# Engineering an antibody Fv against a Rhodobacterales chemotaxis protein

The target was a chemotaxis protein from Rhodobacterales: MTPTFQSRRTSLVPIAAALQAATVEYAESRLAFEKVSQELQAARLCQAPERVELADQSDAAVEAMEVSQERVANLMAGLQAMGGLSDFYAFVSAHNRDAT

The starting Fv, with its heavy chain (HC) and light chain (LC) each numbered sequentially: VH: QVQLPESGPRLVKPSETLSLTCSVSGESINSKHSDWTWIRQHPGKGLEWIGNIGYNGRTNYSPSLKTRLTISIDTSKNQFYLRLNSATAADTAVYYCAREFSVRSRGSPFPLDMDVWGQGTTVTVSS VL: DIVMTQSPLSLPVTPGEPASISCRSSQSLLYLLFNPRLDWYLQKPGQSPQLLIYLASLRFSGVPDRFSGSGSGTYFTLKISRVEAEDVGVYYCMQNLQFPLTFGQGTKVEIK

Folding the sequences together gives this model.
């Protein structure tokens, strides 16, 4: 018997917590993008002058979503490679984060 | 309001070039968040994307039409154009121009939608 | 090319009742694990297409909240919670993940 099972579980907790934090960051970035997108659409319909600024803000919001989503993808890949993906799903289910 | 009226000959003879113009009003055609798009609809059928052109002159063409297709832009007239060589009866359709709106991330487009469409112009290819 | 397949192709409806249209793509429309690149358009009789939904679930400005989109990956649904007479026309899904952009065949919604 080696300590590797227990060592792996101890190593998985920080990664699972980081993945949950990155998932929350992505959800927040998505909501920010959705809000800017709605404002931009309204400005586009009436050709309001603020549509230029809102389009630039939308560019920044998409970049923020892509960065946070890449962090989620990288953490998931690492967790899967360590065999801990099922433990992550159990951790997230136990902590029940809102998704709206 | 952005408007995209299409114009050009309504009748084209087989083997000749189908040529259409889209006149953009209410926005500069040189907008970095817009790609100018041609779409067609065959009689009784659905929508088919033909291709687009960006503010920087970059084009994307449907592979099925690419060998016959040219999309071009004239910023001084605020217009973009469709040329489809060697027309056949299969090119008979209603042709729409549309604005494909994108946001930009790290210099790459992130497409959102096609929010503005022209009214459509019917082109018949017939002898 | 990504093939988009709609069902049903014809949908007779009674005003006041719900309607549901499905769209399936030949490959995943997800970009980097988020937001599917899928639009819904309505072409009312004699009119040009108009945008209803983008990114699978976001309503375009001015679109009534009786329209909702859902789905991810390869299977998508447009729902109308209570159909009204002005909702008749042909509904198209479209993917904008990769060129060429491709549409579904269309679903004709009409009053029965």
């Amino acid at each position: 018997m080696t300590p590797t099972f227990q060592s792996r579980r101890t190593s998985l907790v920080p990664i699972a917590a980081a993945l949950q934090a990155a998932t929350v960051e992505y959800a927040e970035s998505r909501l920010a993008f959705e809000k800017v997108s709605q404002e931009l659409q309204a400005a586009r319909l009436c050709q309001a002058p603020e549509r230029v600024e809102l389009a630039d803000q939308s560019d920044a919001a998409v970049e923020a979503m892509e960065v946070s989503q890449e962090r989620v993808a990288n953490l998931m890949a690492g967790l899967q490679a360590m065999g801990g993906l099922s433990d992550f799903y159990a951790f997230v289910s136990a902590h029940n984060r809102d998704a709206t | 309001q952005v408007q995209l009226p299409e114009s050009g000959p309504r009748l084209v003879k087989p083997s000749e070039t189908l040529s259409l113009t889209c006149s953009v009003s209410g926005e500069s055609i040189n907008s970095k968040h817009s790609d100018w798009t041609w779409i067609r609809q065959h009689p009784g059928k659905g929508l088919e994307w033909i291709g687009n052109i960006g503010y920087n002159g970059r084009t994307n063409y449907s592979p099925s039409l690419k060998t016959r297709l040219t999309i071009s832009i004239d910023t001084s007239k605020n217009q973009f154009y469709l040329r489809l060589n060697s027309a056949t009866a299969a090119d008979t359709a209603v042709y729409y121009c549309a604005r494909e709106f994108s946001v930009r991330s790290r210099g790459s487009p992130f497409p959102l939608d096609m929010d503005v469409w022209g009214q459509g112009t019917t082109v018949t290819v017939s002898s | 090319d990504i093939v988009m397949t709609q069902s049903p192709l014809s949908l007779p409806v009674t005003p006041g009742e719900p309607a549901s249209i499905s769209c399936r793509s030949s490959q995943s429309l997800l970009y980097l694990l988020f937001n599917p690149r899928l639009d819904w358009y309505l072409q009312k009789p004699g009119q040009s297409p108009q945008l209803l939904i983008y990114l699978a679930s976001l309503r375009f400005s001015g679109v009534p909240d009786r329209f909702s989109g859902s789905g991810s990956g390869t299977y998508f649904t447009l729902k109308i919670s209570r159909v009204e007479a002005e909702d008749v026309g042909v509904y198209y899904c479209m993917q904008n993940l990769q060129f060429p952009l491709t549409f579904g065949q269309g679903t004709k919604v009409e009053i029965k």

All structures and binding outcomes were predicted from models of the interface, and none was measured.

## CDR-H3 and the tip of CDR-L1

The first mutant, HC R106→S in CDR-H3, left predicted affinity essentially unchanged. The arginine had rested against target E63 and formed salt bridges with target E66 and E70, whereas serine made no lasting contact. Those ion pairs may have repaid little more than the cost of removing their surrounding water. The starting design remained the running best.

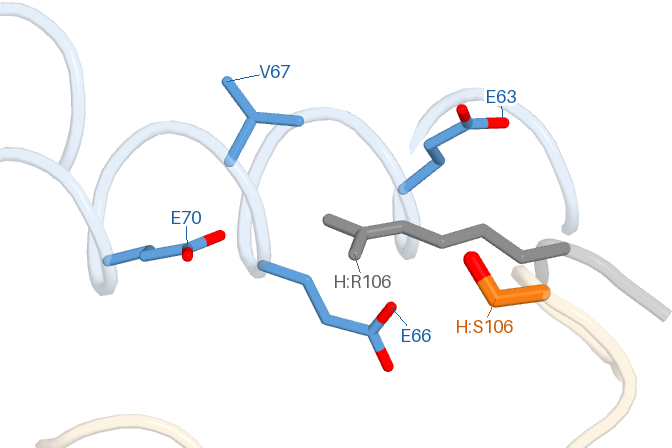
HC R106→S, with the old side chain in gray, the new one in orange, and target E63, E66, V67 and E70 in blue. Throughout, dashed lines are the polar contacts of just the one model drawn; the text goes by what most predictions agree on, which may be fewer bonds.

Predicted affinity increased with HC V103→S/R104→Y/D113→N, and this CDR-H3 mutant became the running best. HC S103 kept valine's contact with target V62 and hydrogen-bonded to target S58, a natural partner for a small hydroxyl. HC Y104 retained the backbone hydrogen bond to target D59, while HC N113 gave up the salt bridge to target R44. No single edit could be credited.

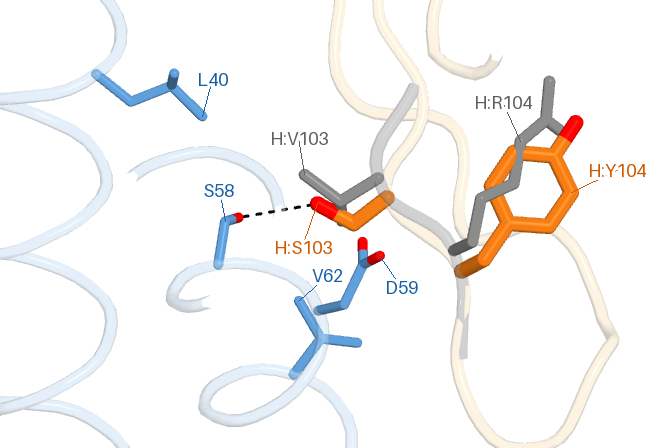
HC V103→S/R104→Y with target L40, S58, D59 and V62.

In CDR-L1, LC L32→Y was predicted to be tolerated without benefit and was not kept. Leucine had lain against target E66 and Q69, and tyrosine covered target Q69, E70 and A73. The larger ring apparently exchanged one patch of the helix for a comparable one.

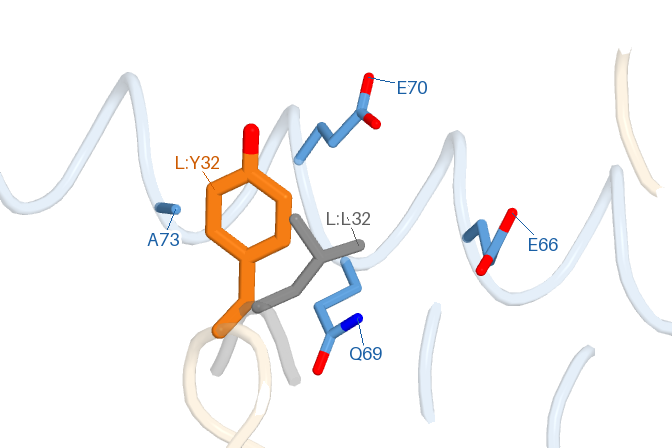
LC L32→Y beside target E66, Q69, E70 and A73.

HC S105→V/LC Y31→D/LC L33→F was predicted to destabilize the complex severely and was discarded. Target E66 lost its hydrogen bond from HC S105 and its contact with LC Y31, whose acidic replacement may have been repelled. LC L33 had touched target V72 and M76 and made a backbone hydrogen bond to target Q69. The phenylalanine lay against target E66 and Q69, with its backbone bonded to target Y26 instead. This suggested a displaced loop, although any of the edits could have contributed.

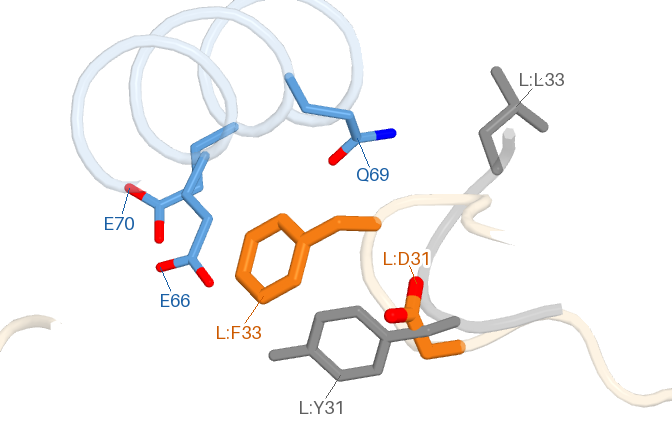
LC Y31→D/L33→F near target E66, Q69 and E70, with the old binder superimposed on the new pose.

HC F101→Q/LC L33→I/LC L58→F made little difference to predicted affinity and was set aside. HC Q101 traded aromatic packing on target L40 and R44 for a hydrogen bond and contact with R44 alone. LC I33 preserved the backbone bond to target Q69, and LC F58, in CDR-L2, extended its contact from target E34 to R30 and F33. Gains may have offset losses, which included the packing of HC H33 on target A55 and D59.

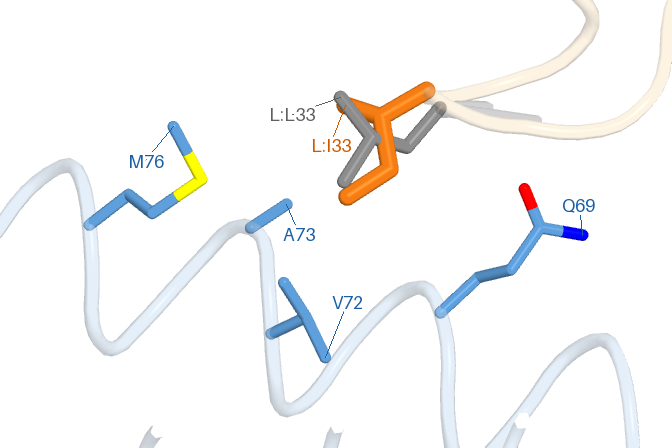
LC L33→I with target Q69, V72, A73 and M76.

## CDR-H1 and CDR-L2 along the target's R44 helix

The CDR-H1 edit HC S34→N was expected to enhance affinity and was carried forward. Serine had only grazed target R44, but asparagine formed a hydrogen bond with it, probably because the longer side chain brought an acceptor within reach. HC R99 also stopped packing against target R44, which may have eased repulsion between like charges.

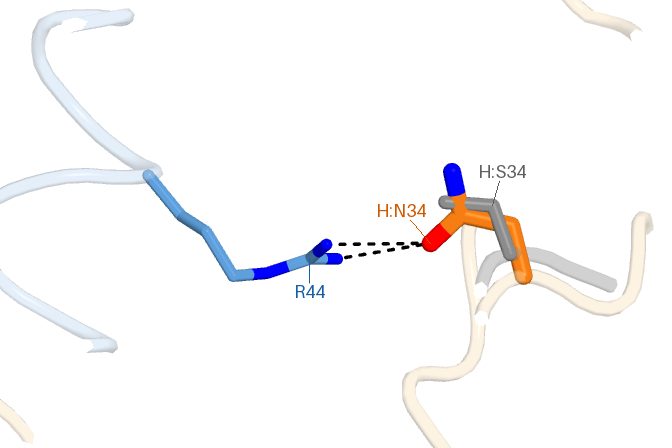
HC S34→N next to target R44.

With LC L58→V in CDR-L2, predicted affinity decreased, so leucine stayed. Both residues touched target E34, and the contacts did not explain the loss.

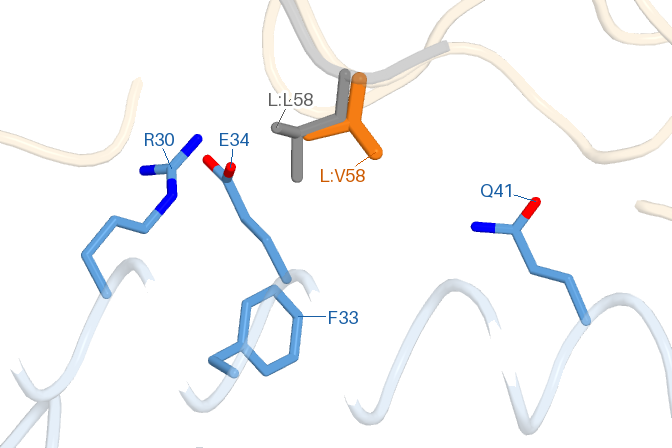
LC L58→V with target R30, F33, E34 and Q41.

Farther along that loop, LC S61→K was predicted to be neutral and was not adopted. Lysine kept the backbone hydrogen bond and packing at target Q41 and also reached target A42 and L45. Elsewhere, LC N35 lost its hydrogen bond to target R30, perhaps cancelling any gain.

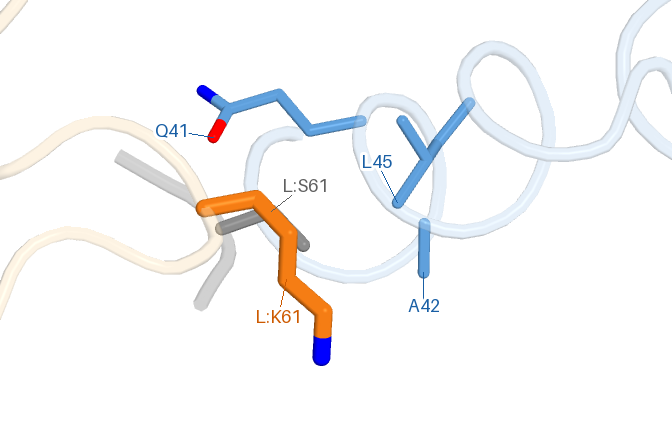
LC S61→K beside target Q41, A42 and L45.

HC Y104→D/LC Y54→R/LC F60→P was expected to reduce affinity and was dropped. HC D104 kept the backbone bond to target D59 but brought a negative charge toward that acid. In the framework, LC R54 hydrogen-bonded to target S37 and Q38, where tyrosine had engaged S37 and Q41. LC P60 scarcely reached target Q41, whereas phenylalanine had covered both Q41 and L45. Charge repulsion and lost packing were both plausible causes.

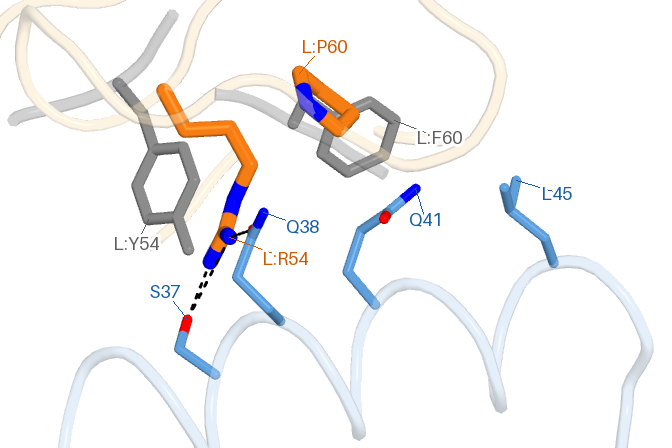
LC Y54→R/F60→P with target S37, Q38, Q41 and L45.

## The region around target R30 and the periphery

LC N35→D in CDR-L1 was predicted to stabilize the complex and entered the running best. Asparagine had hydrogen-bonded to target R30 and Q69. Aspartate kept the bond to Q69, formed a salt bridge with R30, and gained a hydrogen bond and packing with target Y26. The likely advantage was a complementary charge added with almost no change in size.

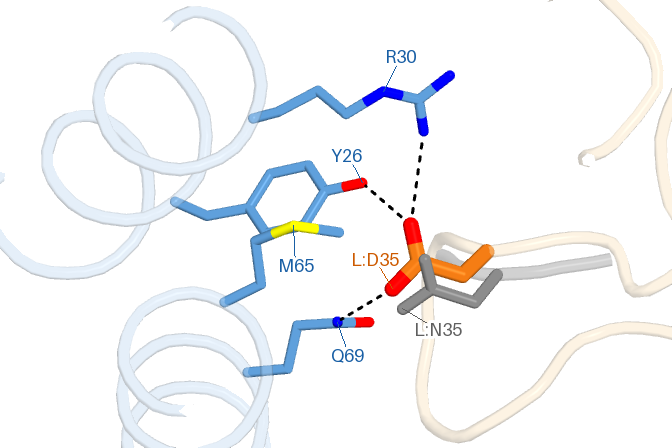
LC N35→D among target Y26, R30, M65 and Q69.

The same substitution in CDR-H2, HC N56→D, left predicted affinity about level and was not retained. Neither residue made steady contact with the target, so the new charge had no partner there. HC R99 lost a hydrogen bond to target Q47 without evident cost.

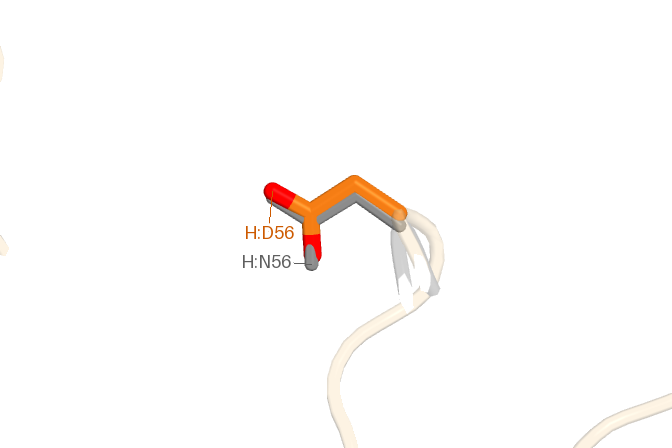
HC N56→D, with no target residue near enough to be drawn.

HC P109→G in CDR-H3 was predicted to be tolerated, and the running best stood. Neither proline nor glycine engaged the target, and the loop apparently did not depend on proline's rigidity.

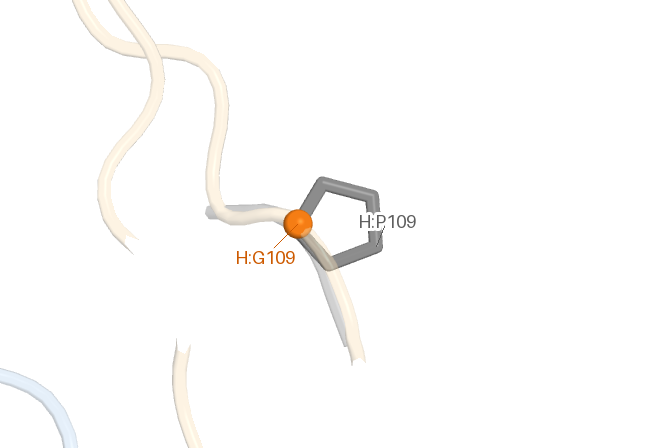
HC P109→G, with no target residue within drawing range.

Predicted affinity decreased sharply with LC D35→F, which was rejected. The ring settled against target F33 and M65, abandoning the salt bridge to target R30 and the hydrogen bonds to Y26 and Q69. Nearby, LC L33 lost its backbone bond to target Q69 and its packing on V72 and A73. Hydrophobic contact seemed a poor substitute for this polar network.

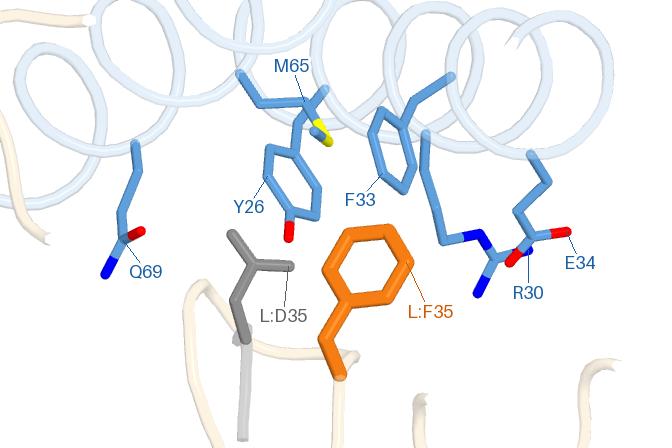
LC D35→F with target Y26, R30, F33, E34, M65 and Q69.

In CDR-H1, HC E27→L was expected neither to enhance nor to reduce affinity, and glutamate stayed. Leucine still touched target Q47 but could not hydrogen-bond to it, while HC R99 gained a bond to the backbone of target R44. The lost bond was presumably either minor or compensated.

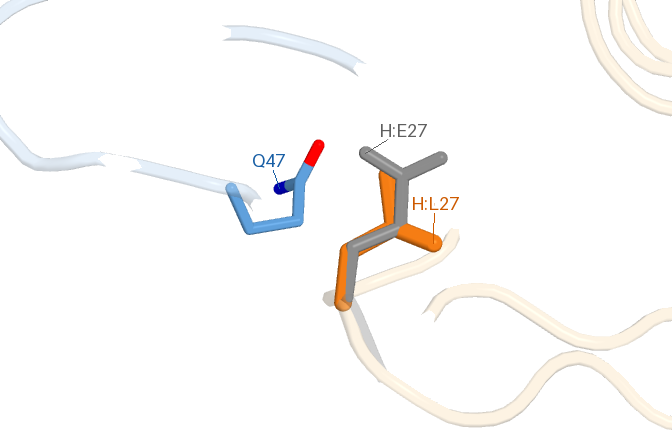
HC E27→L beside target Q47.

## CDR-H3 and CDR-L1 along the target's Q69 helix

HC Y104→L/HC S105→T/LC Y54→L was predicted to be highly damaging and went no further. In the running best, the HC Y104 backbone had hydrogen-bonded to target D59, HC S105 to target E66, and LC Y54 to target S37 and Q41. The mutant could not be placed reliably on the target, so its contacts, and the edit responsible, remained unknown.

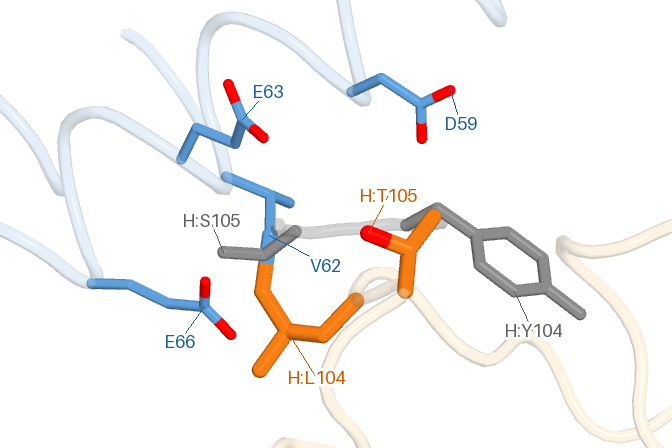
HC Y104→L/S105→T with target D59, V62, E63 and E66.

The CDR-H3 edit HC F110→L had no appreciable effect on predicted affinity and was not kept. Phenylalanine had leaned on target V62, and leucine leaned on target E66 instead, suggesting that the aromatic ring was dispensable.

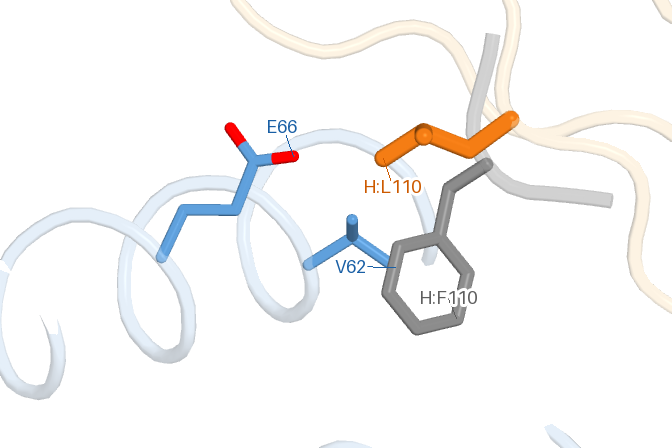
HC F110→L near target V62 and E66.

A large decrease in predicted affinity followed HC S103→V/HC F110→L/LC F34→I, so the running best was unchanged. HC V103 lost the hydrogen bond to target S58, and HC L110 only brushed target V62 and E66. LC F34 had packed against target Y26 and Q69, but isoleucine hardly reached Y26, and the backbone bonds from LC positions 33 and 34 to target Q69 disappeared. Because HC F110→L alone had been neutral, the other edits or their combination with it probably caused the loss.

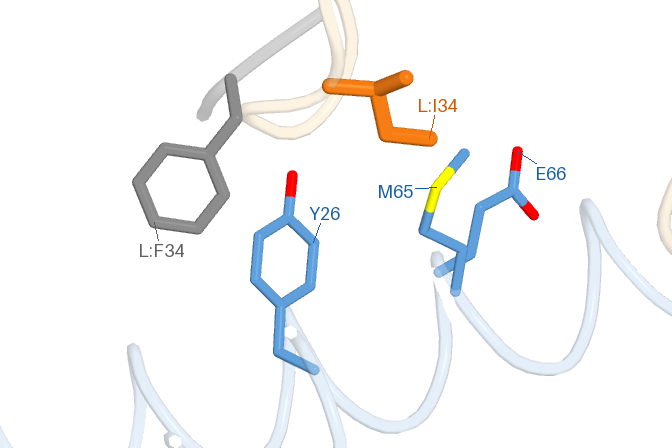
LC F34→I near target Y26, M65 and E66, with the old binder superimposed on the new pose.

LC L33→H was predicted to destabilize the complex and was not adopted. Leucine had packed against target V72 and A73 and made a backbone bond to Q69, whereas histidine merely grazed A73. Hydrogen bonds from LC Y31, F34 and D35 to target E66, Q69 and Y26, respectively, also vanished. The polar ring probably suited this nonpolar patch poorly and unsettled the loop.

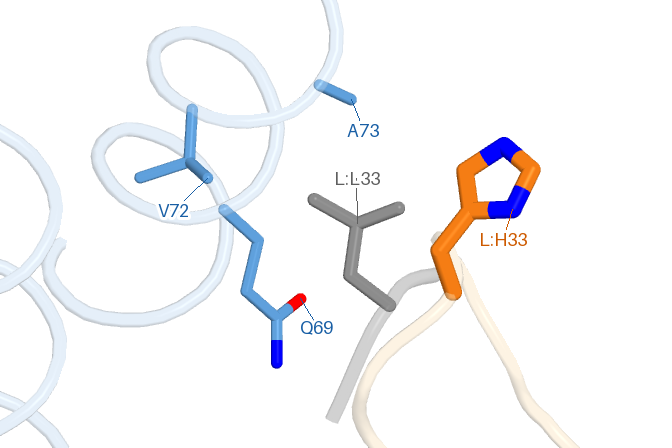
LC L33→H with target Q69, V72 and A73.

## The whole interface

The overall best design combined HC S34→N/V103→S/R104→Y/D113→N with LC N35→D. Its interface was modelled with confidence, and its predicted affinity was far higher than that of the starting Fv.

Its sequence: VH: QVQLPESGPRLVKPSETLSLTCSVSGESINSKHNDWTWIRQHPGKGLEWIGNIGYNGRTNYSPSLKTRLTISIDTSKNQFYLRLNSATAADTAVYYCAREFSSYSRGSPFPLNMDVWGQGTTVTVSS VL: DIVMTQSPLSLPVTPGEPASISCRSSQSLLYLLFDPRLDWYLQKPGQSPQLLIYLASLRFSGVPDRFSGSGSGTYFTLKISRVEAEDVGVYYCMQNLQFPLTFGQGTKVEIK

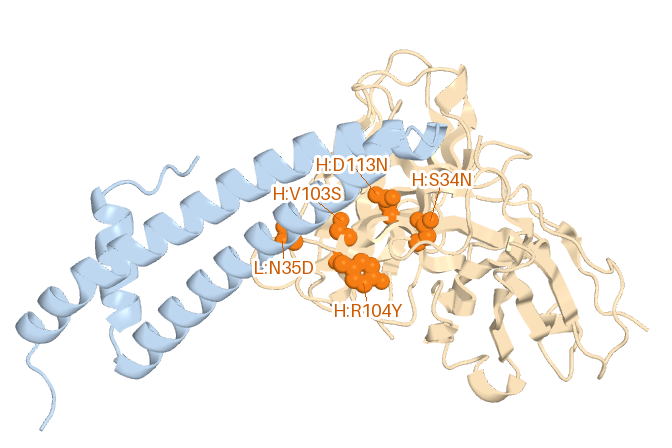
The final complex, with the target in pale blue, the binder in pale orange and the side chains that differ from the start as orange spheres.

The predictions favored compact polar partners for the target's arginines: aspartate at LC 35 for target R30, and asparagine at HC 34 for target R44. Each was supported by an edit made alone. In CDR-H3, they favored serine at HC 103, facing target S58, together with HC Y104 and N113, although that gain belonged to the group.

In CDR-L1, the favored designs had an aliphatic residue at LC 33 against target V72 and A73, and phenylalanine at LC 34 against target Y26. Every mutant that lost the backbone bond from LC 33 to target Q69 had lower predicted affinity. Leucine was preferred to valine at LC 58. Keeping HC S105 and the aromatics LC Y31, F34, Y54 and F60 appeared prudent, though these were changed only in combinations.

The predictions disfavored a bulky hydrophobic ring at LC 35 and histidine at LC 33, while HC 27, 56, 106, 109 and 110 and LC 32 and 61 tolerated the single edits tried. Overall, they favored well-matched polar groups and a properly seated CDR-L1 over simply enlarging side chains.